# Reading a nanobody's interface with YhbY

We start with a 114-residue nanobody modelled against YhbY, a ribosome assembly RNA-binding protein.

Target: MSSLSPKEKRRLADSVQQEAPHVHVGKRGLCSEVLDEIDRQLEAREVIKVRILKSALQVENCDRKTLAKKLAEAVGAEILDIRGLTAVLYRKRRLYKR

Starting nanobody: QVQLVESGGGLVQAGGSLRLSCAASGSTFKIYSMGWYRQAPGKQRELVAAIYVRDRTEYADSVKGRFTLSRDNAKNTVYLQMNSLKPEDTAVYYCNVLLYGGYWGQGTQVTVSS

Co-folded model of the target and the binder:
């Protein structure tokens, strides 16, 4: 569960608003390759912009909000914003322990 | 709609071990992520452990080092290995998807006697 305030969530979502999407989800839909890429980008950036193509909605047979929730759940991320076919995901990097 | 089914609970002595299993009831559902929860009498249900893609795991502080999640993709099953069990681990254990809801099953009872 995120400890971010609503104001912090808006600030984080706005920070990537002008960036190109970091990940695209297309006709492969909710697959391990896409989920692995989202996971890597979240670990690198904490806040990422994901573009959900219409072909992803078709293959998964769901709307954009539902697919965004499934993607976020699978990688343990929080949704900060959904606008059109773009979702902003957030995951704080875990403390490094080995 | 998917339902996850818990099994593997029982009665053990303090210091003992149990392995819980979580399997999907639908034959085609793939478990990408899920959580193990527990509820002791008179307490709220709490998240104990979670597993995500690439087998990333997170644990409640009370169980770190004692409980271990693992996955068998061939069986589409997630396991919770519980070692060094304590009486305070006594609870009904449930597995469920993490963020968008699923149905709670009956759970599996774990009872740890001193």
């Amino acid at each position: 569960m995120s400890s971010l305030s609503p104001k912090e969530k808006r600030r984080l979502a706005d920070s990537v608003q002008q960036e190109a999407p970091h990940v695209h989800v297309g006709k492969r839909g909710l697959c391990s390759e896409v989920l692995d890429e989202i996971d890597r980008q979240l670990e690198a950036r904490e806040v990422i912009k994901v573009r959900i193509l219409k072909s992803a909605l078709q293959v998964e047979n769901c709307d954009r909000k539902t697919l965004a929730k499934k993607l976020a759940e699978a990688v343990g991320a929080e949704i900060l914003d959904i606008r059109g076919l773009t979702a902003v995901l957030y995951r704080k990097r875990r403390l490094y322990k080995r | 709609q998917v339902q996850l089914v818990e099994s593997g609970g029982g009665l053990v002595q303090a210091g003992g071990s149990l392995r819980l299993s979580c399997a999907a009831s639908g034959s085609t559902f793939k478990i990408y992520s899920m959580g193990w929860y527990r509820q002791a009498p008179g307490k709220q249900r709490e998240l104990v452990a979670a597993i995500y893609v690439r087998d990333r795991t997170e644990y409640a502080d009370s169980v770190k080092g004692r409980f271990t999640l693992s996955r068998d993709n061939a069986k589409n099953t997630v396991y919770l290995q519980m070692n060094s069990l304590k009486p305070e681990d006594t609870a009904v254990y449930y597995c469920n998807v993490l963020l968008y809801g699923g149905y709670w099953g009956q759970g599996t009872q774990v009872t740890v006697s001193s």

Numbering is sequential along each chain, not by an antibody scheme. All structures and outcomes here are computed, and none has been measured.

In CDR1, Tyr32 rests on target Leu30 and Leu35, and Ser33 on target Ala74. In CDR2, Tyr52, Val53 and Arg56 gather around target Val75, while Arg54 forms a salt bridge with target Asp39. In CDR3, Leu99 hydrogen-bonds through its backbone to target Glu73, and Tyr100 leans on target Lys70.

Each step edits the incumbent, the best design so far.

## Step 1

Q: What would you anticipate from R56K/Y100S?

A: A predicted decline. Arg56 hydrogen-bonds to the backbone of target Val75, and Tyr100 covers target Lys70. Shorter side chains may lose both contacts, but the variant has no reliable pose to inspect.

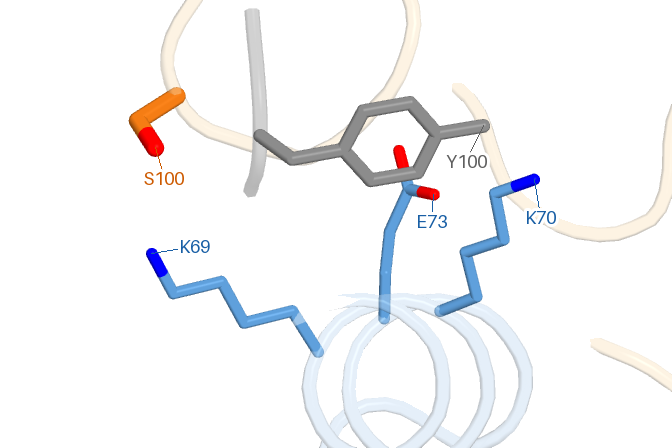
Y100S near target Lys70 and Glu73, with the old side chain gray, the new orange and target residues blue. Dashes in these pictures mark polar contacts in a single prediction; some don't hold up in repeat predictions, and the text doesn't count them.

## Step 2

Q: True or false: L98F strengthens binding.

A: True, predicted binding improves. Leu98 only grazes target Glu73, whereas the larger ring lies against it. Binder Ser33 also gains a hydrogen bond to target Ala74's backbone. We keep L98F.

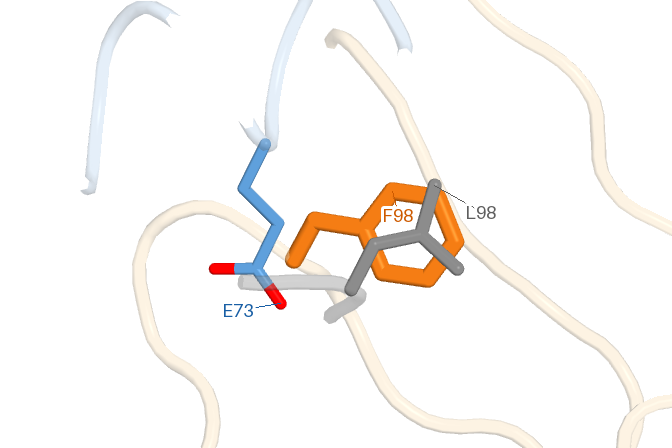
L98F beside target Glu73.

## Step 3

Q: Would R54N be preferred over the incumbent?

A: No, it is predicted to bind far worse, with no dependable pose. Arg54 lies along target Asp36, Asp39 and Arg40, pairing with Asp39. Short, neutral asparagine cannot make that salt bridge, a likely cause.

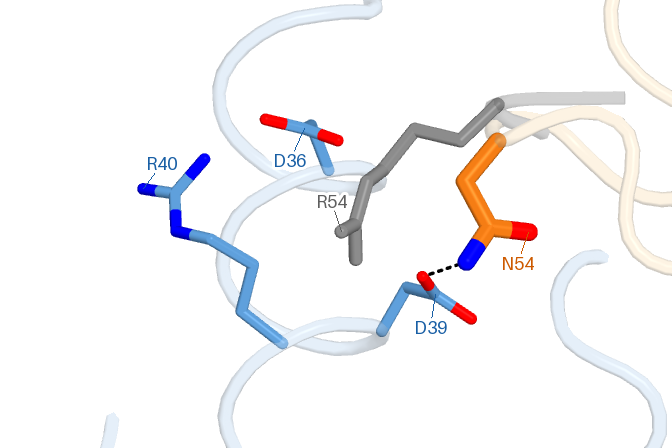
R54N with target Asp36, Asp39 and Arg40.

## Step 4

Q: What do you expect from S33V/R54S?

A: A large predicted decline, and no convincing pose. Valine lacks the hydroxyl Ser33 offers target Ala74, and position 54 again loses its charge, which may be damage enough.

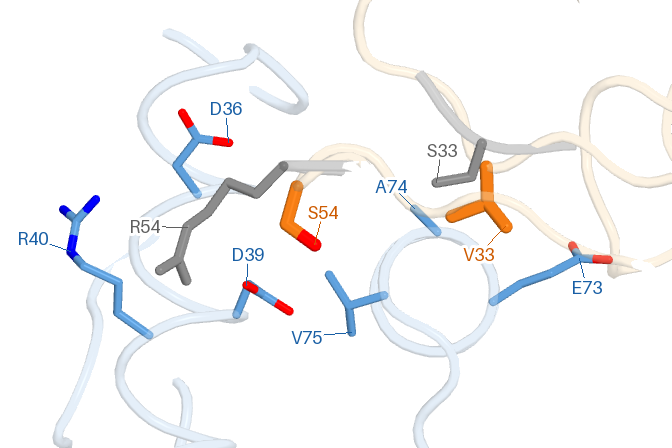
S33V/R54S near target Asp39 and Ala74.

## Step 5

Q: True or false: V53F tightens binding.

A: True, in the model. Val53 touches target Leu35 and Asp39. Phe53 spreads across target Ser32, Leu35, Asp36 and Val75 and makes a backbone-to-backbone hydrogen bond with Ala74, plausibly filling this partly hydrophobic patch better. The pose shifts: binder Arg54 now pairs with target Asp36, and binder Ser33 bonds to Glu73's backbone instead of Ala74's. V53F stays.

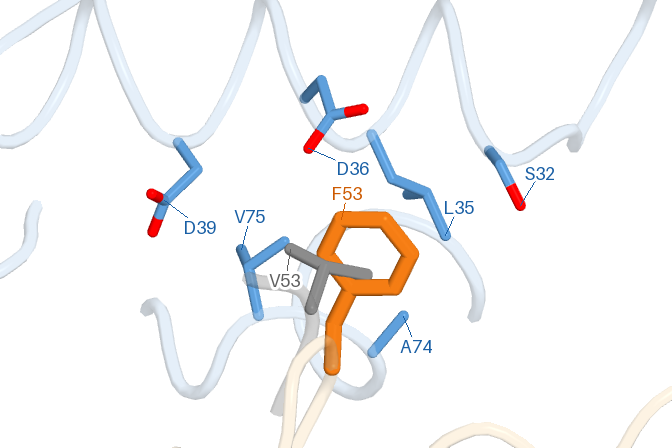
V53F among target Ser32, Leu35, Asp36 and Val75.

## Step 6

Q: Would you choose T57I/Y100G over the incumbent?

A: Yes, it is predicted to bind better. Position 57 retains its backbone hydrogen bond to target Arg94. Tyr100 has no stable contact by now, while Gly100 bonds through its backbone to target Glu73, perhaps helped by glycine's flexibility. Both edits carry forward, their contributions unseparated.

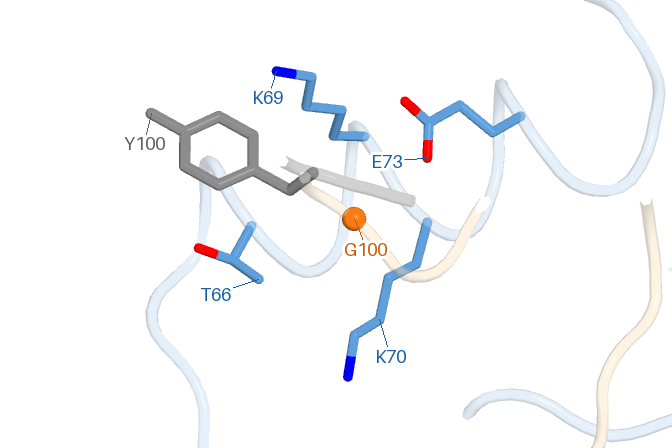
Y100G near target Lys70 and Glu73.

## Step 7

Q: What should Y52W/F53L do to binding?

A: Weaken it greatly, the model predicts, leaving no trustworthy pose. Tryptophan may crowd Tyr52's seat on target Ala74, Val75 and Gly76, or leucine may underfill the space Phe53 occupies.

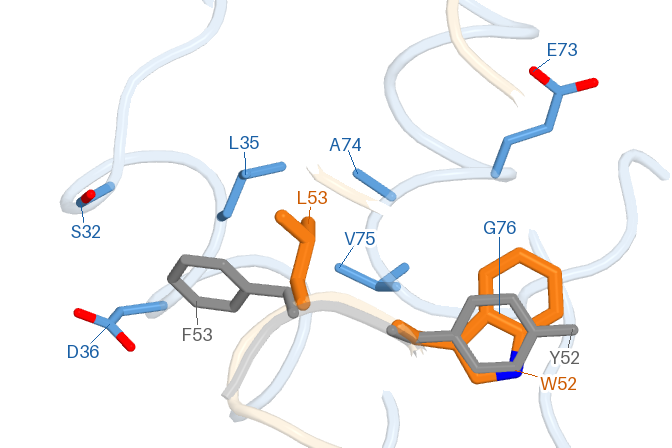
Y52W/F53L near target Leu35, Val75 and Gly76.

## Step 8

Q: True or false: Y52F strengthens binding.

A: False; predicted binding is essentially unchanged. The ring still covers target Ala74, Val75 and Gly76, so the hydroxyl seems dispensable. Binder Glu58 gains a salt bridge to target Arg94 without evident benefit. Tyr52 stays.

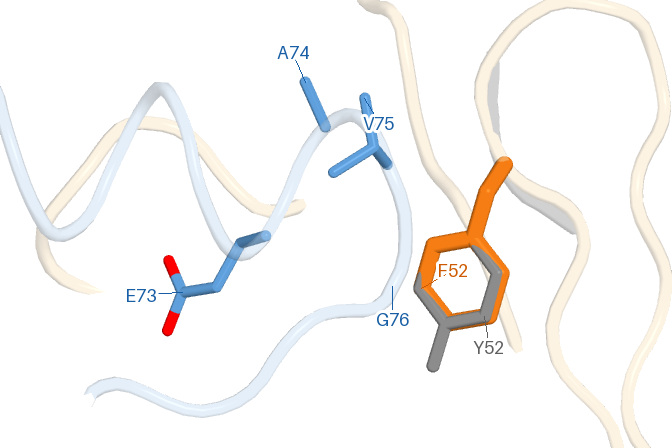
Y52F against target Ala74, Val75 and Gly76.

## Step 9

Q: Would Y52M/F53L displace the incumbent?

A: No, computed binding is far weaker and the pose uncertain. Both rings flanking target Val75 give way to aliphatic chains. F53L is shared with step 7, making it a suspect, though these pairs cannot isolate it.

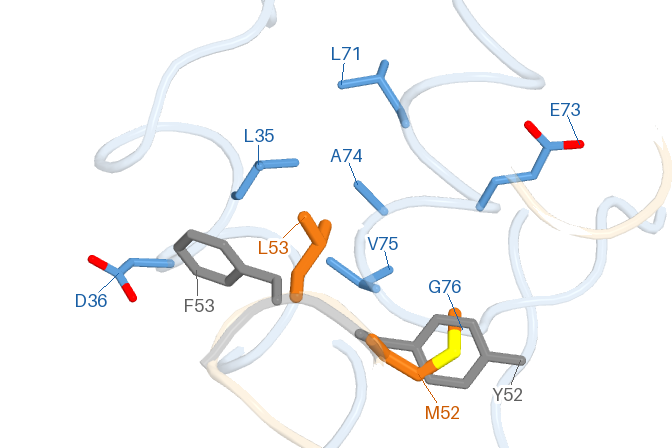
Y52M/F53L near target Leu35, Ala74 and Val75.

## Step 10

Q: What would you anticipate from Y32V/E58R?

A: A steep predicted decline. Tyr32 spans target Leu30, Leu35 and Ala74, but valine reaches only Ala74. Position 58 still touches target Met1, and binder Arg56 gains a salt bridge to target Asp39. Lost hydrophobic packing is a plausible cause, though the added positive charge may also matter.

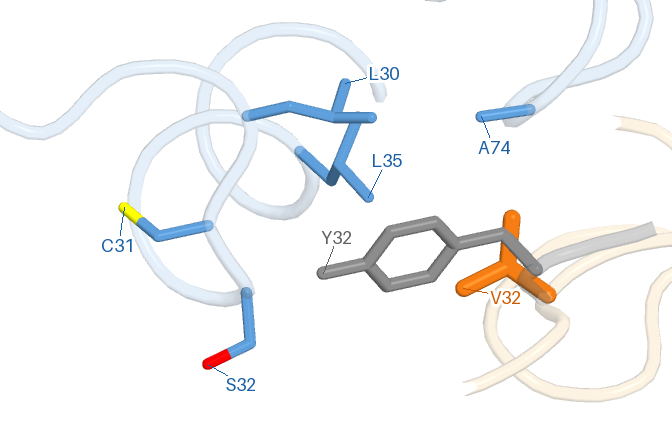
Y32V with target Leu30, Leu35 and Ala74.

## Step 11

Q: True or false: Y32F/S33F improves binding.

A: False; predicted binding is much weaker. Phe32 preserves the tyrosine's packing, but Phe33 merely brushes target Glu73, losing the serine's hydrogen bond. Binder Arg56 also trades a salt bridge with target Glu43 for a bond to Val75's backbone. Bulk at 33 seems the likelier problem.

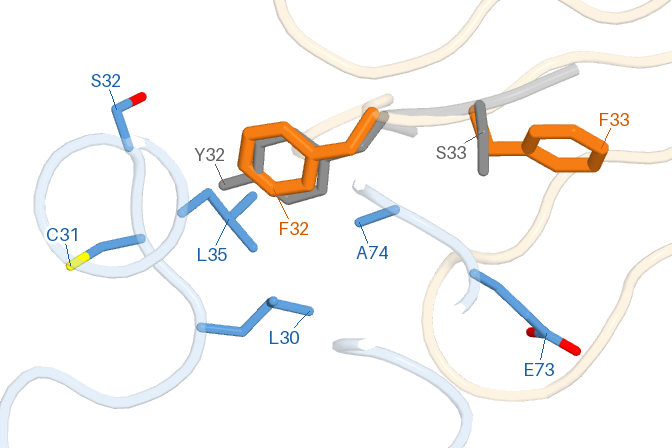
Y32F/S33F near target Leu30, Leu35 and Glu73.

## Step 12

Q: Would E58N/F98R be preferred over the incumbent?

A: Yes, modelled binding improves. Asn58 lets go of target Met1, while Arg98 lies against target Glu73 as the ring did. Binder Gly101 gains a backbone hydrogen bond to Glu73, and Ser33 loses its own. A positive charge should suit this acidic neighbour, although no salt bridge appears. We keep both edits without crediting either alone.

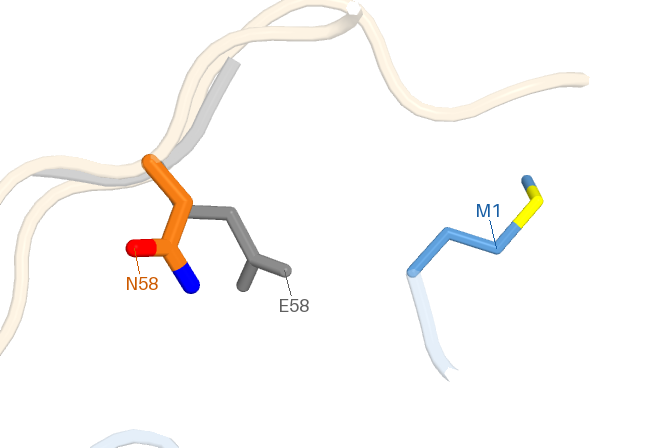
E58N near target Met1.

## Step 13

Q: What do you expect from Y52F in this background?

A: Essentially no predicted change. Either ring covers target Ala74, Val75 and Gly76, again suggesting that the hydroxyl adds little. The incumbent stands.

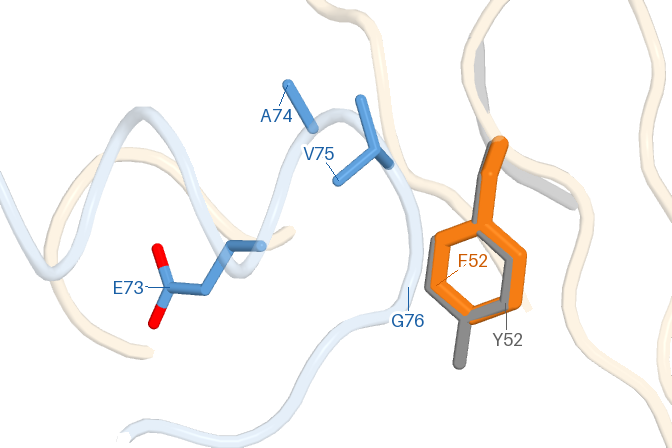
Y52F beside target Ala74, Val75 and Gly76.

## Step 14

Q: True or false: S33L/L99M strengthens binding.

A: False; predicted binding drops sharply, with no credible pose. Ser33 and Leu99 only skim target Glu73, so lost contacts explain little. As in step 11, position 33 may lack room.

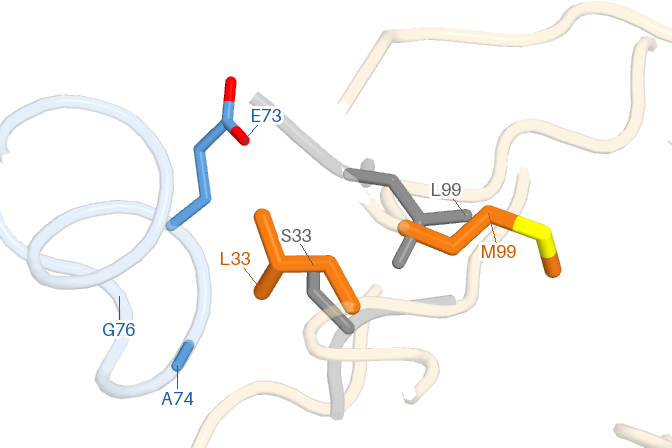
S33L/L99M near target Glu73 and Ala74.

## Step 15

Q: Would you choose L99R/G101I over the incumbent?

A: No, it is predicted to bind far worse. Arg99, like the leucine, hardly reaches target Lys70 and Glu73. Ile101 loses the glycine's backbone bond to Glu73, and binder Tyr32 leaves target Leu35 for Lys70 and Glu73. These changes apparently outweigh a new salt bridge from binder Arg98 to Glu73.

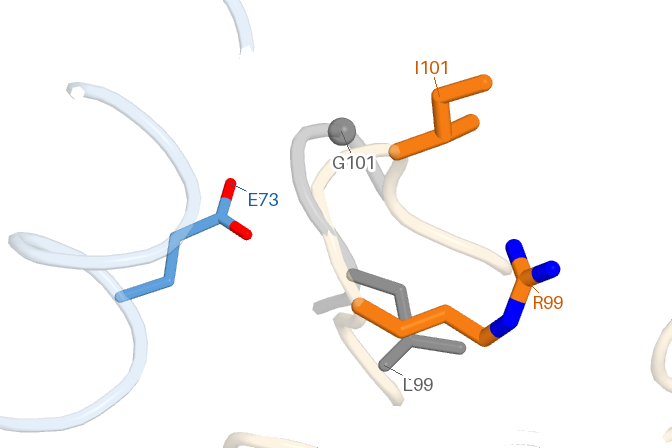
L99R/G101I beside target Glu73.

## Step 16

Q: What should Y32R/L99F do to binding?

A: Reduce it heavily, by prediction, with no settled pose. Arginine brings charge to where Tyr32 covers target Leu30, Leu35 and Ala74, probably a poor match. The effect of enlarging the lightly engaged Leu99 cannot be separated.

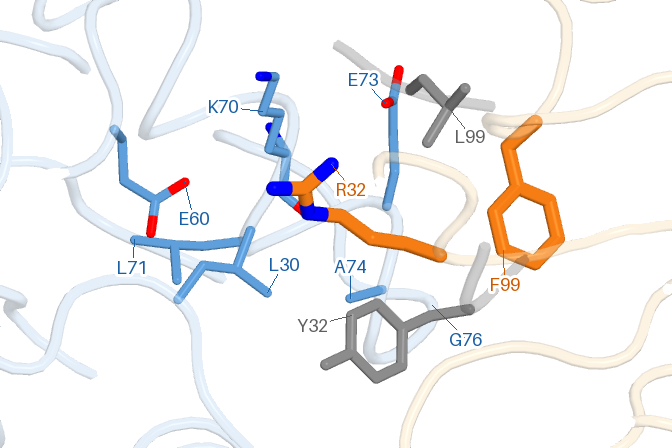
Y32R/L99F near target Leu30, Lys70 and Ala74.

## Step 17

Q: True or false: R98L tightens binding.

A: False; computed binding is far weaker. Leucine still contacts target Glu73, but binder Gly100 and Gly101 both lose their backbone bonds to it, despite new contacts from binder Tyr32 to target Cys31 and Ser32. Together with step 2, this suggests that a larger residue at 98 helps seat CDR3.

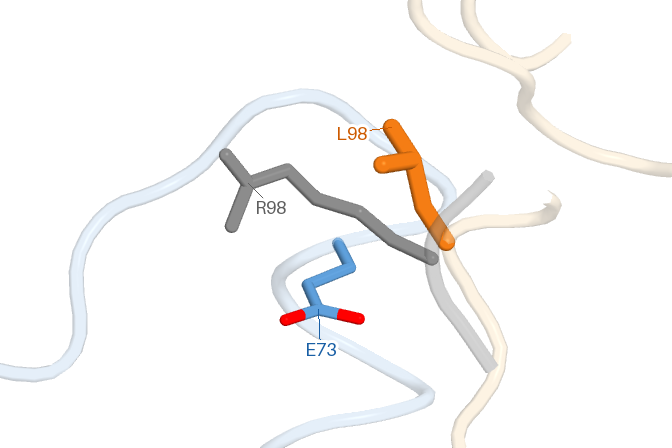
R98L against target Glu73.

## Step 18

Q: Would T28S/R98L be preferred over the incumbent?

A: No, the incumbent is predicted to bind far better. Neither residue at 28 holds a target contact. Leu98 only grazes target Glu73, and binder Gly101 loses its bond there. Step 17 suggests that R98L suffices to explain the drop.

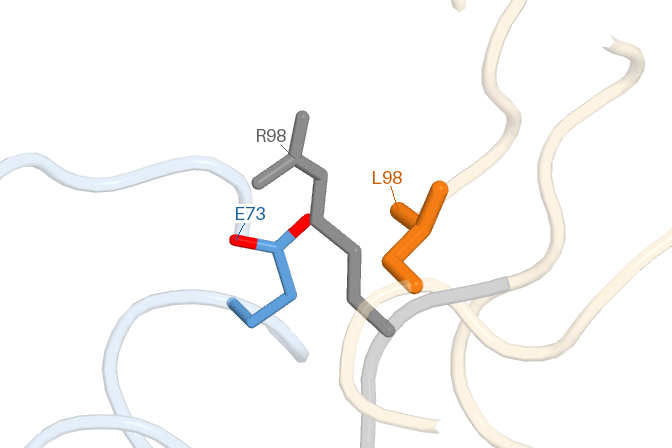
R98L next to target Glu73.

## What this target wants

The best design comes from step 12 and carries V53F/T57I/E58N/L98R/Y100G. It is predicted to bind far better than the start, with a confidently modelled interface.

Final nanobody: QVQLVESGGGLVQAGGSLRLSCAASGSTFKIYSMGWYRQAPGKQRELVAAIYFRDRINYADSVKGRFTLSRDNAKNTVYLQMNSLKPEDTAVYYCNVRLGGGYWGQGTQVTVSS

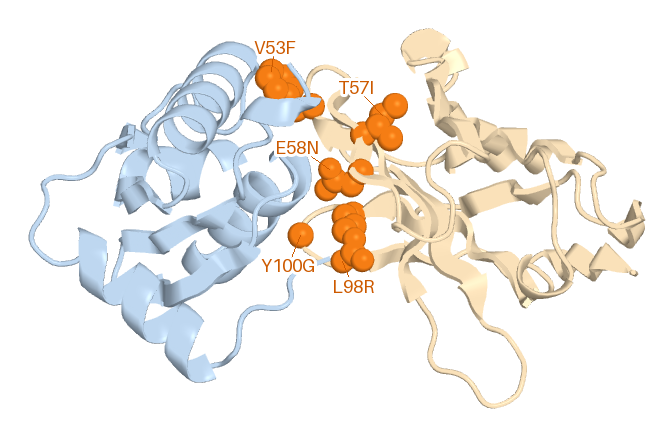
The whole final complex, with the target pale blue, the binder pale orange and side chains changed from the start as orange spheres.

The predictions favor aromatic residues at binder positions 32, 52 and 53, covering target Leu30, Leu35 and Ala74 through Gly76. Phenylalanine beats valine at 53, while tyrosine and phenylalanine serve equally at 52.

Beside this patch, they favor arginines facing acidic residues: binder Arg54 pairs with target Asp36, Arg56 pairs with Glu43 despite nearby target Arg91 and Arg94, and Arg98 lies against Glu73. Binder backbone adds hydrogen bonds, from Ile57 to target Arg94 and from Gly100 and Gly101 to target Glu73.

The clearest things to avoid are losing the arginine at 54 and putting leucine at 98. Enlarging Ser33 or Gly101, or giving up the rings at 32, 52 or 53, also looks unfavorable in the models, though that evidence comes from paired edits.